# A helical minibinder for a DUF5615 protein

Our target is a DUF5615 domain-containing protein from Candidatus Gottesmanbacteria, possibly just one domain of it. The site is a largely helical surface, with leucines in the middle and charged residues around the rim.

Target sequence: MKFLADESVEFRFITELRELNYDLISITKDFSGITDKEVLDLAFRQNRILITNDKDFGELVFRLKLPHKGIMLFRLSDDTYLSKLLKFKQVMKRFKTKLSNSFIVITDKKIRIRKFEHVN

We start from this 65-residue minibinder: MTAQEREIARLKYKIENNRDLLQIAIDFIAESDSRVIHRVLGRAARFLTALIAQNKRRLAEVEAQ

Predicted complex (target, then binder):
């Protein structure tokens, strides 16, 4: 299972996931000028689940219906990379088979999953 | 609800949430023989333990107002 983190995701979260041997790439400031649409398209074309803190990807998926391979949106009250890391591990343990082509919202108390039709 | 009451509720929520996160880390550590899991999540568990102590100190300060 492969992931892409957008610019909103803390660098320390990315390094800890890589240390745990997850296949993850990140968008950095070196891609200055890249739009959310371009980030989503890159994740789709590379068959990667997008990891983000930016709720605006919801508009791209629900209103504009842009294609994706899955989106994990973190909406945690505690903004530390450690909370995100632990919630990520929990989602992988409990919902791994439901992540593809889904919009997943991860809060302190709930993990909400909205499945989409499979697209190429 | 007063500003003080809101802050007390917020801190109590943070303590509860950080305890839940700590338990997640402890459970993963207990279930794994991986040195990497123990290193990474051990750091998380130690940080959360300290953060809970900090949250409790802050709560005591606010309650004393």
């Amino acid at each position: 299972m492969k992931f892409l983190a957008d610019e909103s995701v803390e660098f320390r979260f990315i390094t800890e996931l890589r240390e745990l041997n997850y296949d993850l790439i990140s968008i950095t400031k070196d891609f200055s000028g890249i739009t959310d649409k371009e980030v989503l398209d890159l994740a789709f074309r590379q068959n990667r689940i997008l990891i983000t803190n930016d709720k605006d990807f919801g508009e791209l998926v629900f209103r504009l219906k842009l294609p994706h391979k899955g989106i994990m949106l973190f909406r945690l009250s505690d903004d530390t990379y450690l909370s995100k890391l632990l919630k990520f591990k929990q989602v992988m343990k409990r919902f791994k088979t439901k992540l593809s082509n889904s919009f997943i919202v991860i809060t302190d108390k709930k993990i909400r999953i909205r499945k989409f039709e499979h697209v190429n | 609800m007063t500003a003080q009451e809101r802050e007390i509720a917020r801190l109590k929520y943070k303590i509860e949430n950080n305890r839940d996160l700590l338990q997640i880390a402890i459970d993963f550590i207990a279930e794994s023989d991986s040195r990497v899991i123990h290193r990474v999540l051990g750091r998380a568990a130690r940080f959360l333990t300290a953060l809970i102590a900090q949250n409790k100190r802050r709560l005591a300060e606010v309650e004393a107002q």

The binder's first helix runs from the target's Asp108 and Lys109, across Leu86, to Lys93. Its second helix covers the target's Glu16, Glu19, Leu20, Leu82 and Leu85.

Every structure and outcome we discuss is computed, and none is measured. Each design adds mutations to the best binder so far, the template, and is compared with it.

## Val36Ala

We begin on the binder's second helix, where Val36 rests against the target's Glu19 and Leu20. The alanine variant is predicted to perform better than the starting design, and becomes the template. Alanine only grazes those same residues, so perhaps a smaller side chain lets the helix settle more comfortably.

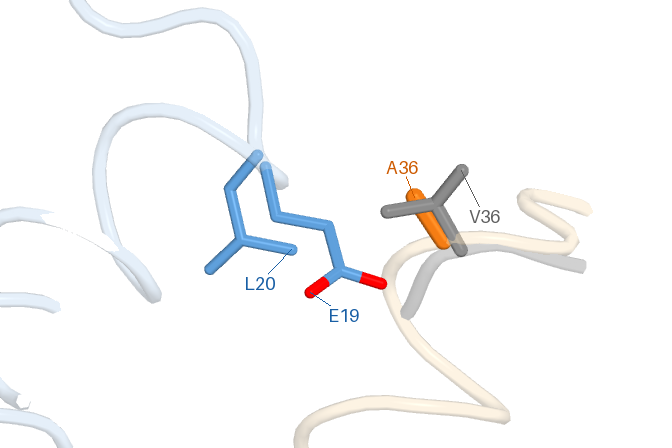
Val36Ala beside the target's Glu19 and Leu20, with the old side chain gray, the new one orange and target residues blue. Here and below, any dashes link polar atoms that lie close in one sampled model; the text follows the consensus of the predictions, so the two can differ.

## Ile37Glu

Next door, the binder's Ile37 lies against the target's Leu20. With glutamate there, the prediction is essentially no change, and we keep the template. Glutamate retains that contact and forms a salt bridge to the target's Lys89, while the binder's Leu41 trades Leu85 for Lys89. The gains and losses may cancel.

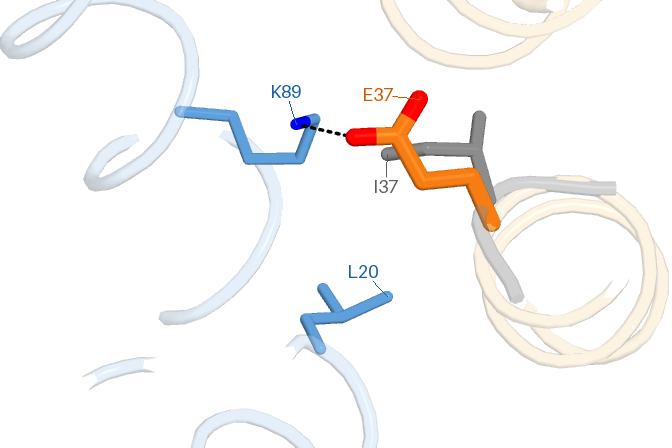
Ile37Glu with the target's Leu20 and Lys89.

## Tyr13Lys + Arg43Phe

The binder's Tyr13 hydrogen-bonds to the target's Asp108 and leans on Asp108 and Lys109. Its Arg43 makes salt bridges to the target's Glu16 and Glu19, though close to the like-charged Arg12. In the model, this pair appears severely detrimental to binding. No reliable placement emerges. Phenylalanine cannot form salt bridges, and lysine could repel the target's Lys109, but we cannot separate the effects.

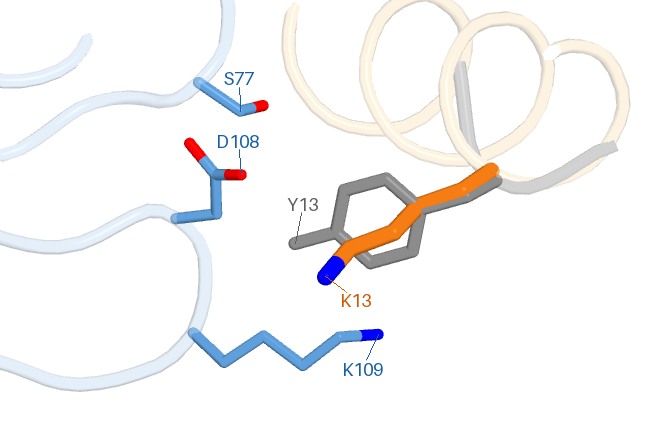
Tyr13Lys laid onto the template's pose, near the target's Ser77, Asp108 and Lys109.

## Val40Arg + Ala44Ile

The binder's Val40 nestles against the target's Glu16, Glu19 and Leu20, while Ala44 just brushes Leu82. These mutations greatly compromise predicted affinity. The model cannot place the binder with confidence. Both new side chains are larger, so crowding under the second helix is plausible.

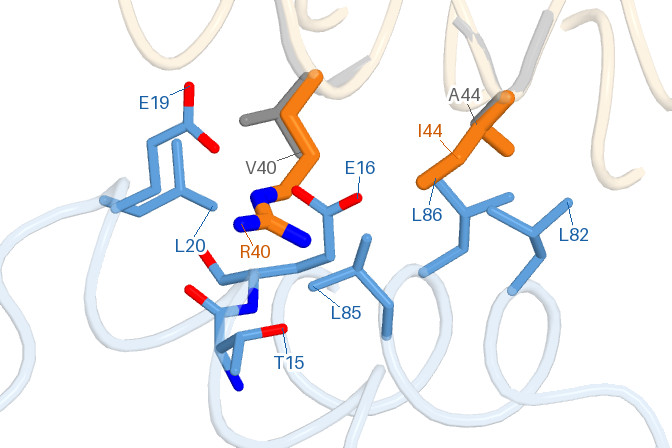
Val40Arg + Ala44Ile laid onto the template's pose, among the target's Glu16, Glu19, Leu20, Leu82, Leu85 and Leu86.

## Tyr13Phe + Ile37Leu

These changes are conservative: the binder's Tyr13, hydrogen-bonded to the target's Asp108, loses its hydroxyl, and Ile37, on the target's Leu20, becomes its isomer. The variant is predicted to perform far worse than the template. Phenylalanine still contacts Asp108 and Lys109, without the hydrogen bond, and leucine only skims Leu20 and Lys89. Either loss could matter.

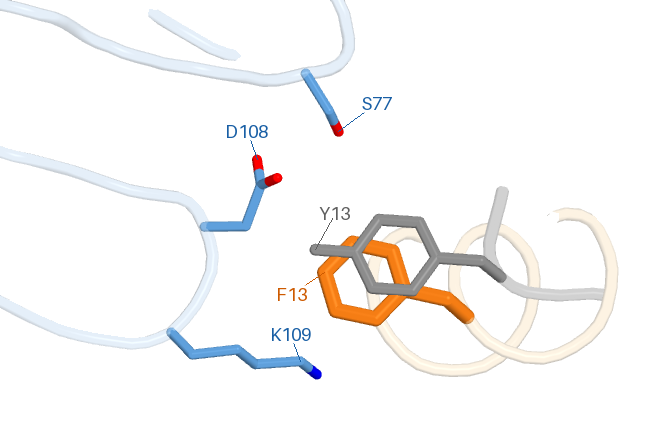
Tyr13Phe with the target's Ser77, Asp108 and Lys109.

## Ile24Gln

Midway along the first helix, the binder's Ile24 sits on the target's Leu86. If we introduce glutamine, the computed verdict is severe impairment. Glutamine hardly reaches Leu86 or Gln90, and other binder residues lose their contacts with the target's Lys87, Gln90 and Lys109. A polar amide probably suits the leucine poorly, loosening the helix.

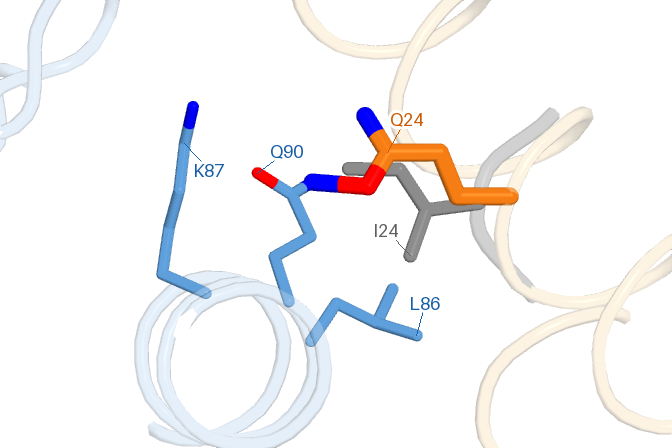
Ile24Gln with the target's Leu86, Lys87 and Gln90.

## Ala44Ile

Now we enlarge only the binder's Ala44, which lightly touches the target's Leu82. In the prediction, this appears strongly detrimental. There is no dependable pose, as when it accompanied Val40Arg, so this mutation alone could account for that result. Isoleucine would suit a leucine surface chemically, but there is probably no room.

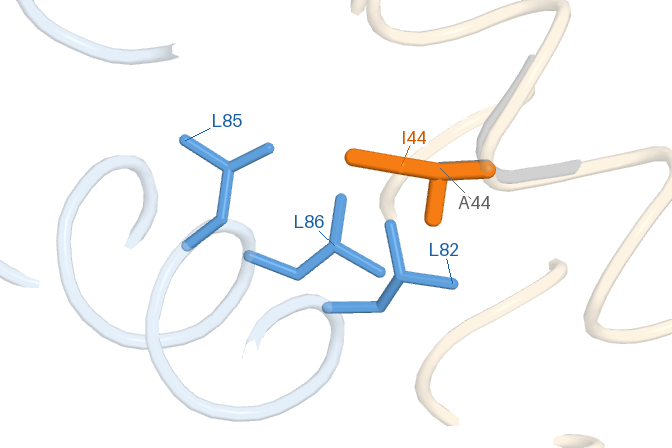
Ala44Ile laid onto the template's pose, facing the target's Leu82, Leu85 and Leu86.

## Glu31Gln

The binder's Glu31 forms a salt bridge with the target's Lys93. The mutation sharply compromises modelled affinity, and the binder's position becomes uncertain. Glutamine has nearly the same shape without the charge, which suggests that the charge helps anchor this end of the first helix.

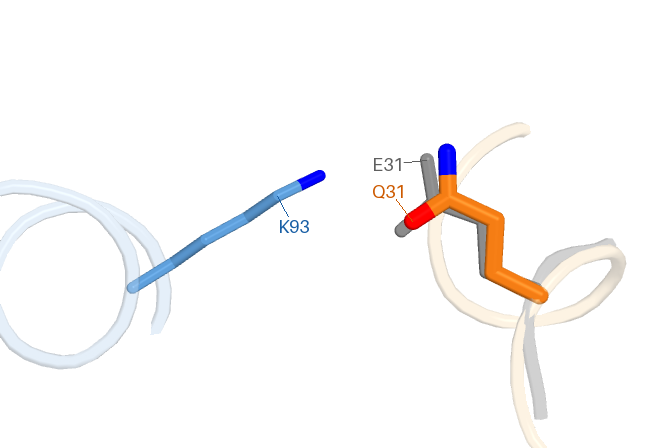
Glu31Gln laid onto the template's pose, beside the target's Lys93.

## Asn17Arg + Ala36Ser

The binder's Asn17 rests on the target's Asp108, and Ala36 grazes Glu19 and Leu20. This variant is expected to perform worse than the template. Yet arginine keeps touching Asp108, hydrogen-bonds to the target's Ser77 and forms a salt bridge with Asp78, while serine adds a faint contact with Asn21. The contacts don't explain the decline.

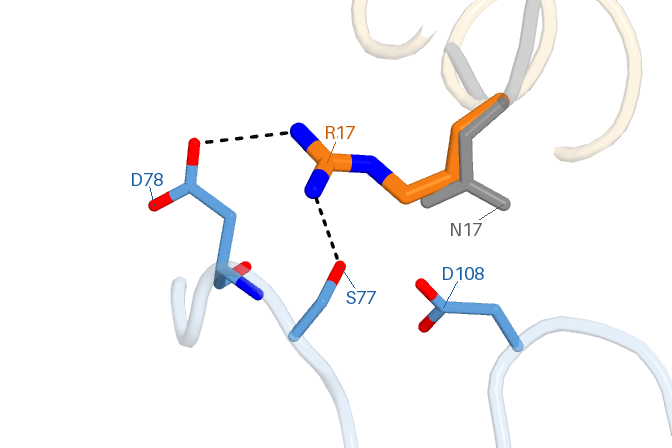
Asn17Arg with the target's Ser77, Asp78 and Asp108.

## Phe28Asp + Leu41Gln

The binder's Phe28 lies across the target's Lys89, Gln90 and Lys93, and Leu41 meets Leu85. With these replacements, the predicted verdict is major impairment. Aspartate pairs with Lys89, but glutamine makes only glancing contacts and the pose shifts. The binder's Ala25 leaves the target's Leu86, and Val40 leaves Glu16. A salt bridge apparently cannot repay so much lost nonpolar packing, though neither mutation is isolated.

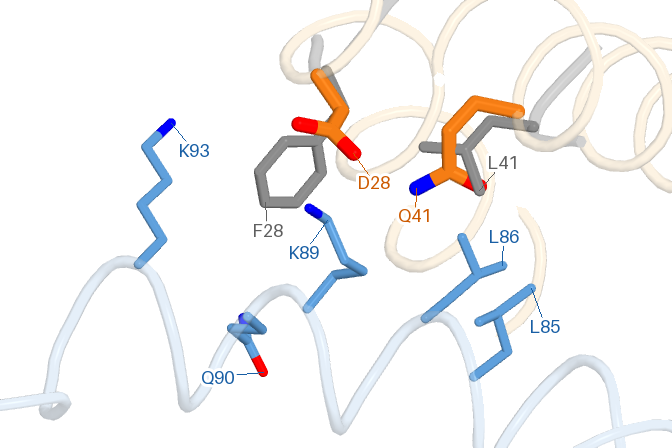
Phe28Asp + Leu41Gln with the target's Leu85, Leu86, Lys89, Gln90 and Lys93.

## Tyr13Gln

We return to the binder's Tyr13, which contacts the target's Asp108 and Lys109. Computationally, glutamine appears detrimental to binding. It loses Asp108 and scarcely touches Lys109. Glutamine can donate hydrogen bonds, but it likely lacks tyrosine's reach and broad packing surface.

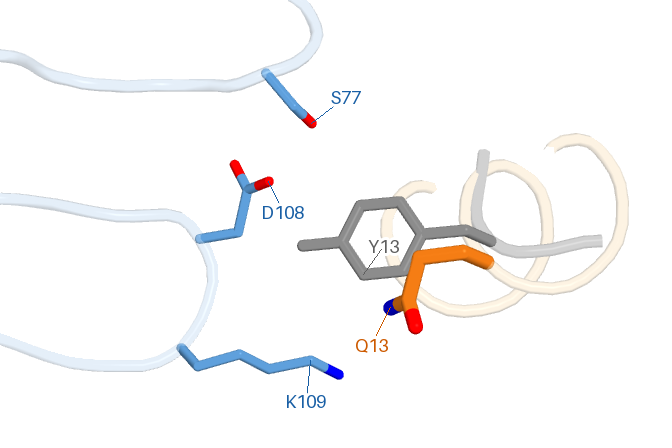
Tyr13Gln with the target's Ser77, Asp108 and Lys109.

## Tyr13Phe + Asn17Ile

The binder's Tyr13 and Asn17 both touch the target's Asp108. Making them nonpolar heavily compromises predicted affinity, and leaves no trustworthy pose. Together, the mutations may cover a charged carboxylate without offering it a hydrogen bond, which is generally costly.

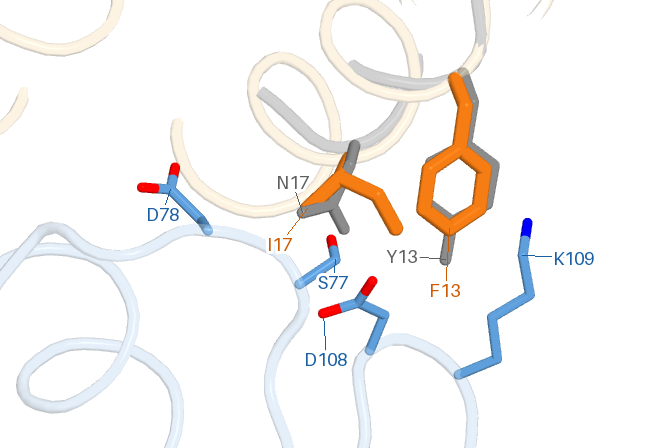
Tyr13Phe + Asn17Ile laid onto the template's pose, near the target's Ser77, Asp78, Asp108 and Lys109.

## Ile24Phe + Val40His

Here rings replace the binder's Ile24, on the target's Leu86, and Val40, on Glu16, Glu19 and Leu20. The variant is predicted to perform much worse than the template. With no convincing placement, we can only suspect that one or both rings are too bulky.

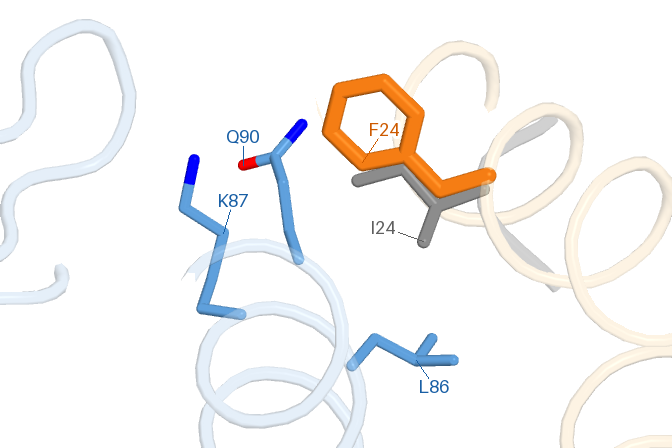
Ile24Phe laid onto the template's pose, near the target's Leu86, Lys87 and Gln90.

## Glu16Phe

The binder has its own Glu16, which forms a salt bridge with the target's Lys109. If phenylalanine takes its place, the modelled verdict is impairment. The ring makes only slight contact with Lys109, presumably a poor substitute for an opposite charge.

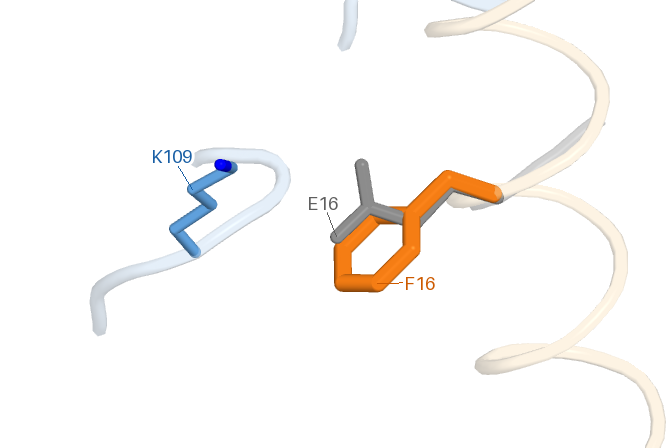
Glu16Phe beside the target's Lys109.

## Tyr13Trp + Ala36Leu

We now enlarge the binder's Tyr13, on the target's Asp108 and Lys109, and Ala36, beside Glu19 and Leu20. The pair appears highly detrimental in the model. Tryptophan lies against the target's Ser77, Asp78 and Asp108 without the hydrogen bond, and leucine touches the target only lightly. The binder's Glu16, Asn17 and Leu21 all lose contacts, suggesting that added bulk at either position disturbs the fit.

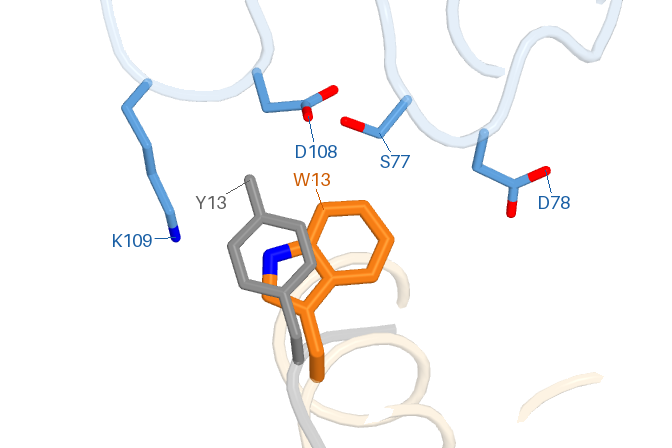
Tyr13Trp with the target's Ser77, Asp78, Asp108 and Lys109.

## Ile37Pro

The binder's Ile37 contacts the target's Leu20. The proline mutation badly compromises computed affinity. Proline has no lasting target contact, and the second helix changes partners: it gains some contacts around Leu82 and Lys89, but Val40 and Arg43 lose the target's Glu19. Proline's short ring and constrained backbone may both be responsible.

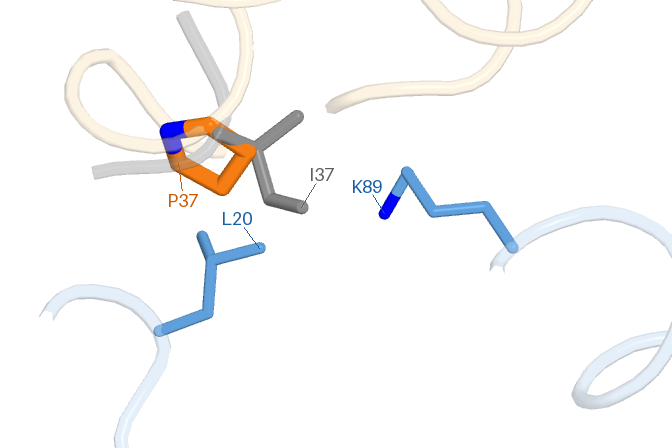
Ile37Pro with the target's Leu20 and Lys89.

## Ala36Leu

This time the binder's Ala36, at the edge of the target's Glu19 and Leu20, changes alone. The variant is expected to perform far worse than the template, so leucine needs no help from Tyr13Trp to do harm. It merely brushes the target's Glu19, Leu20 and Asn21, while the distant binder Tyr13 loses its packing against Asp108. Bulk here may nudge the whole binder, consistent with alanine's advantage over valine.

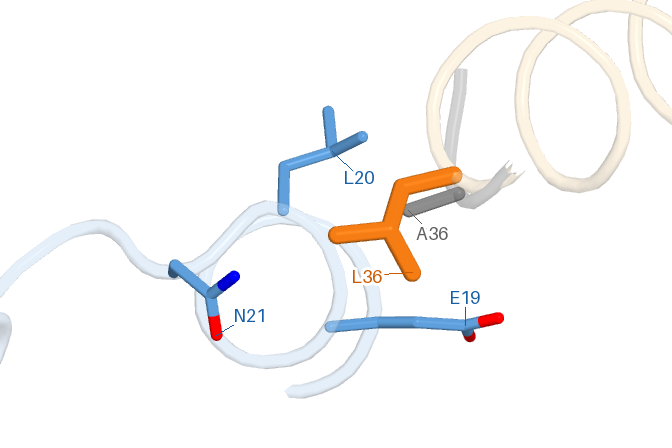
Ala36Leu with the target's Glu19, Leu20 and Asn21.

## Glu16Gln

Again we change the binder's Glu16, partner of the target's Lys109. With glutamine, the predicted verdict is impairment. The amide makes no persistent target contact. Since both neutral replacements fall short, the negative charge is probably what helps.

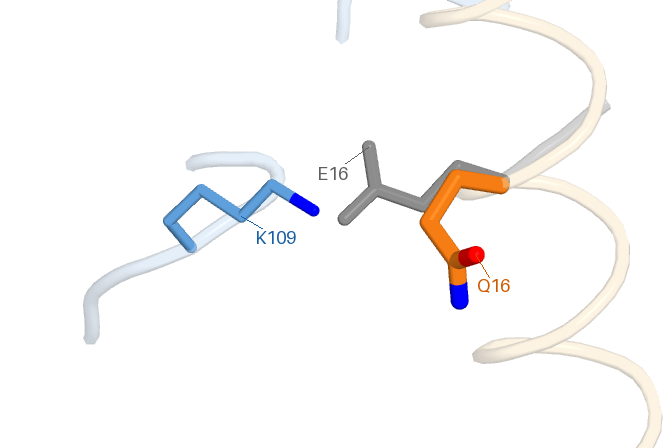
Glu16Gln beside the target's Lys109.

## Arg19Gln + Phe47Glu

The binder's Arg19 has no regular contact with the target, while Phe47 rests on the target's Leu82. In the model, the pair appears beneficial to binding, and it becomes the template. Gln19 also stays clear of the target. Glu47 keeps Leu82, forms a salt bridge to the target's Arg12, and both hydrogen-bonds to and lies against Tyr81. The binder's Leu48 gains Leu82 and Arg39 settles against Glu19, although the binder's Glu16 loses its bridge to Lys109.

Glu47 plausibly offsets the repulsion between the binder's Arg43 and the target's Arg12, but neither mutation is tested alone.

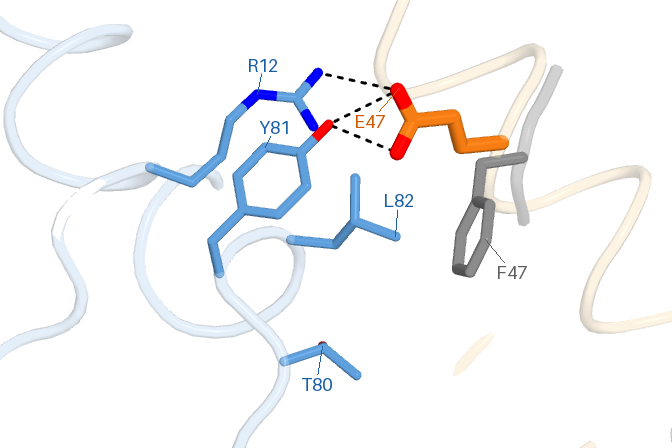
Phe47Glu with the target's Arg12, Thr80, Tyr81 and Leu82.

## What this target wants

The best design carries Arg19Gln + Val36Ala + Phe47Glu. It is predicted to bind far better than the starting design, with a confidently modelled interface.

Its sequence is: MTAQEREIARLKYKIENNQDLLQIAIDFIAESDSRAIHRVLGRAARELTALIAQNKRRLAEVEAQ

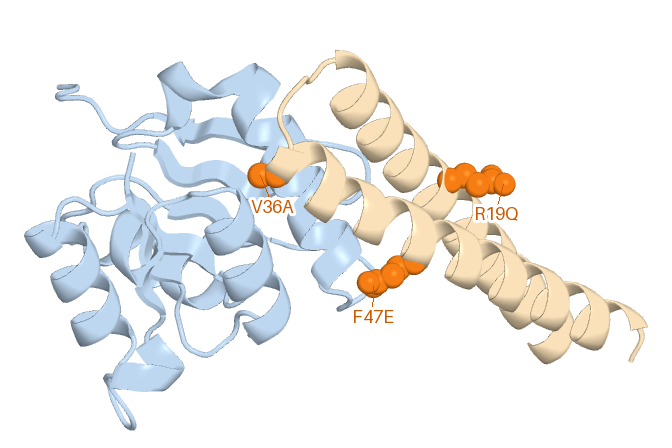
The whole final complex, with the target pale blue, the binder pale orange and side chains that differ from the start as orange spheres.

In the middle, the predictions favor closely fitting nonpolar side chains. The binder's Leu21, Ile24 and Ala25 cover the target's Leu86, Ile37 and Val40 cover Leu20, Leu41 meets Leu85, and Leu48 meets Leu82. Phe28 spreads across the target's Lys89, Gln90 and Lys93. Binder positions 36 and 44 do best as alanine, while position 37 tolerates glutamate.

Around the rim, they favor complementary polar groups. The binder's Tyr13 hydrogen-bonds to the target's Asp108, with Asn17 alongside. Its Glu31 pairs with Lys93, Asp20 with Lys109, and Glu47 with Arg12, while Arg39 and Arg43 face the acidic patch of the target's Glu16 and Glu19. Glutamate is also preferred at binder position 16, though its salt bridge is absent from the best design. Support for Phe28, Val40, Leu41, Arg43, Glu47 and Asn17 comes only from paired mutations, and several other positions are untested.

Finally, the predictions argue against bulk at binder positions 36 and 44, proline at 37, glutamine at 24, neutralizing Glu16 or Glu31, and replacing Tyr13. They favor adding a salt bridge only where the surrounding fit survives.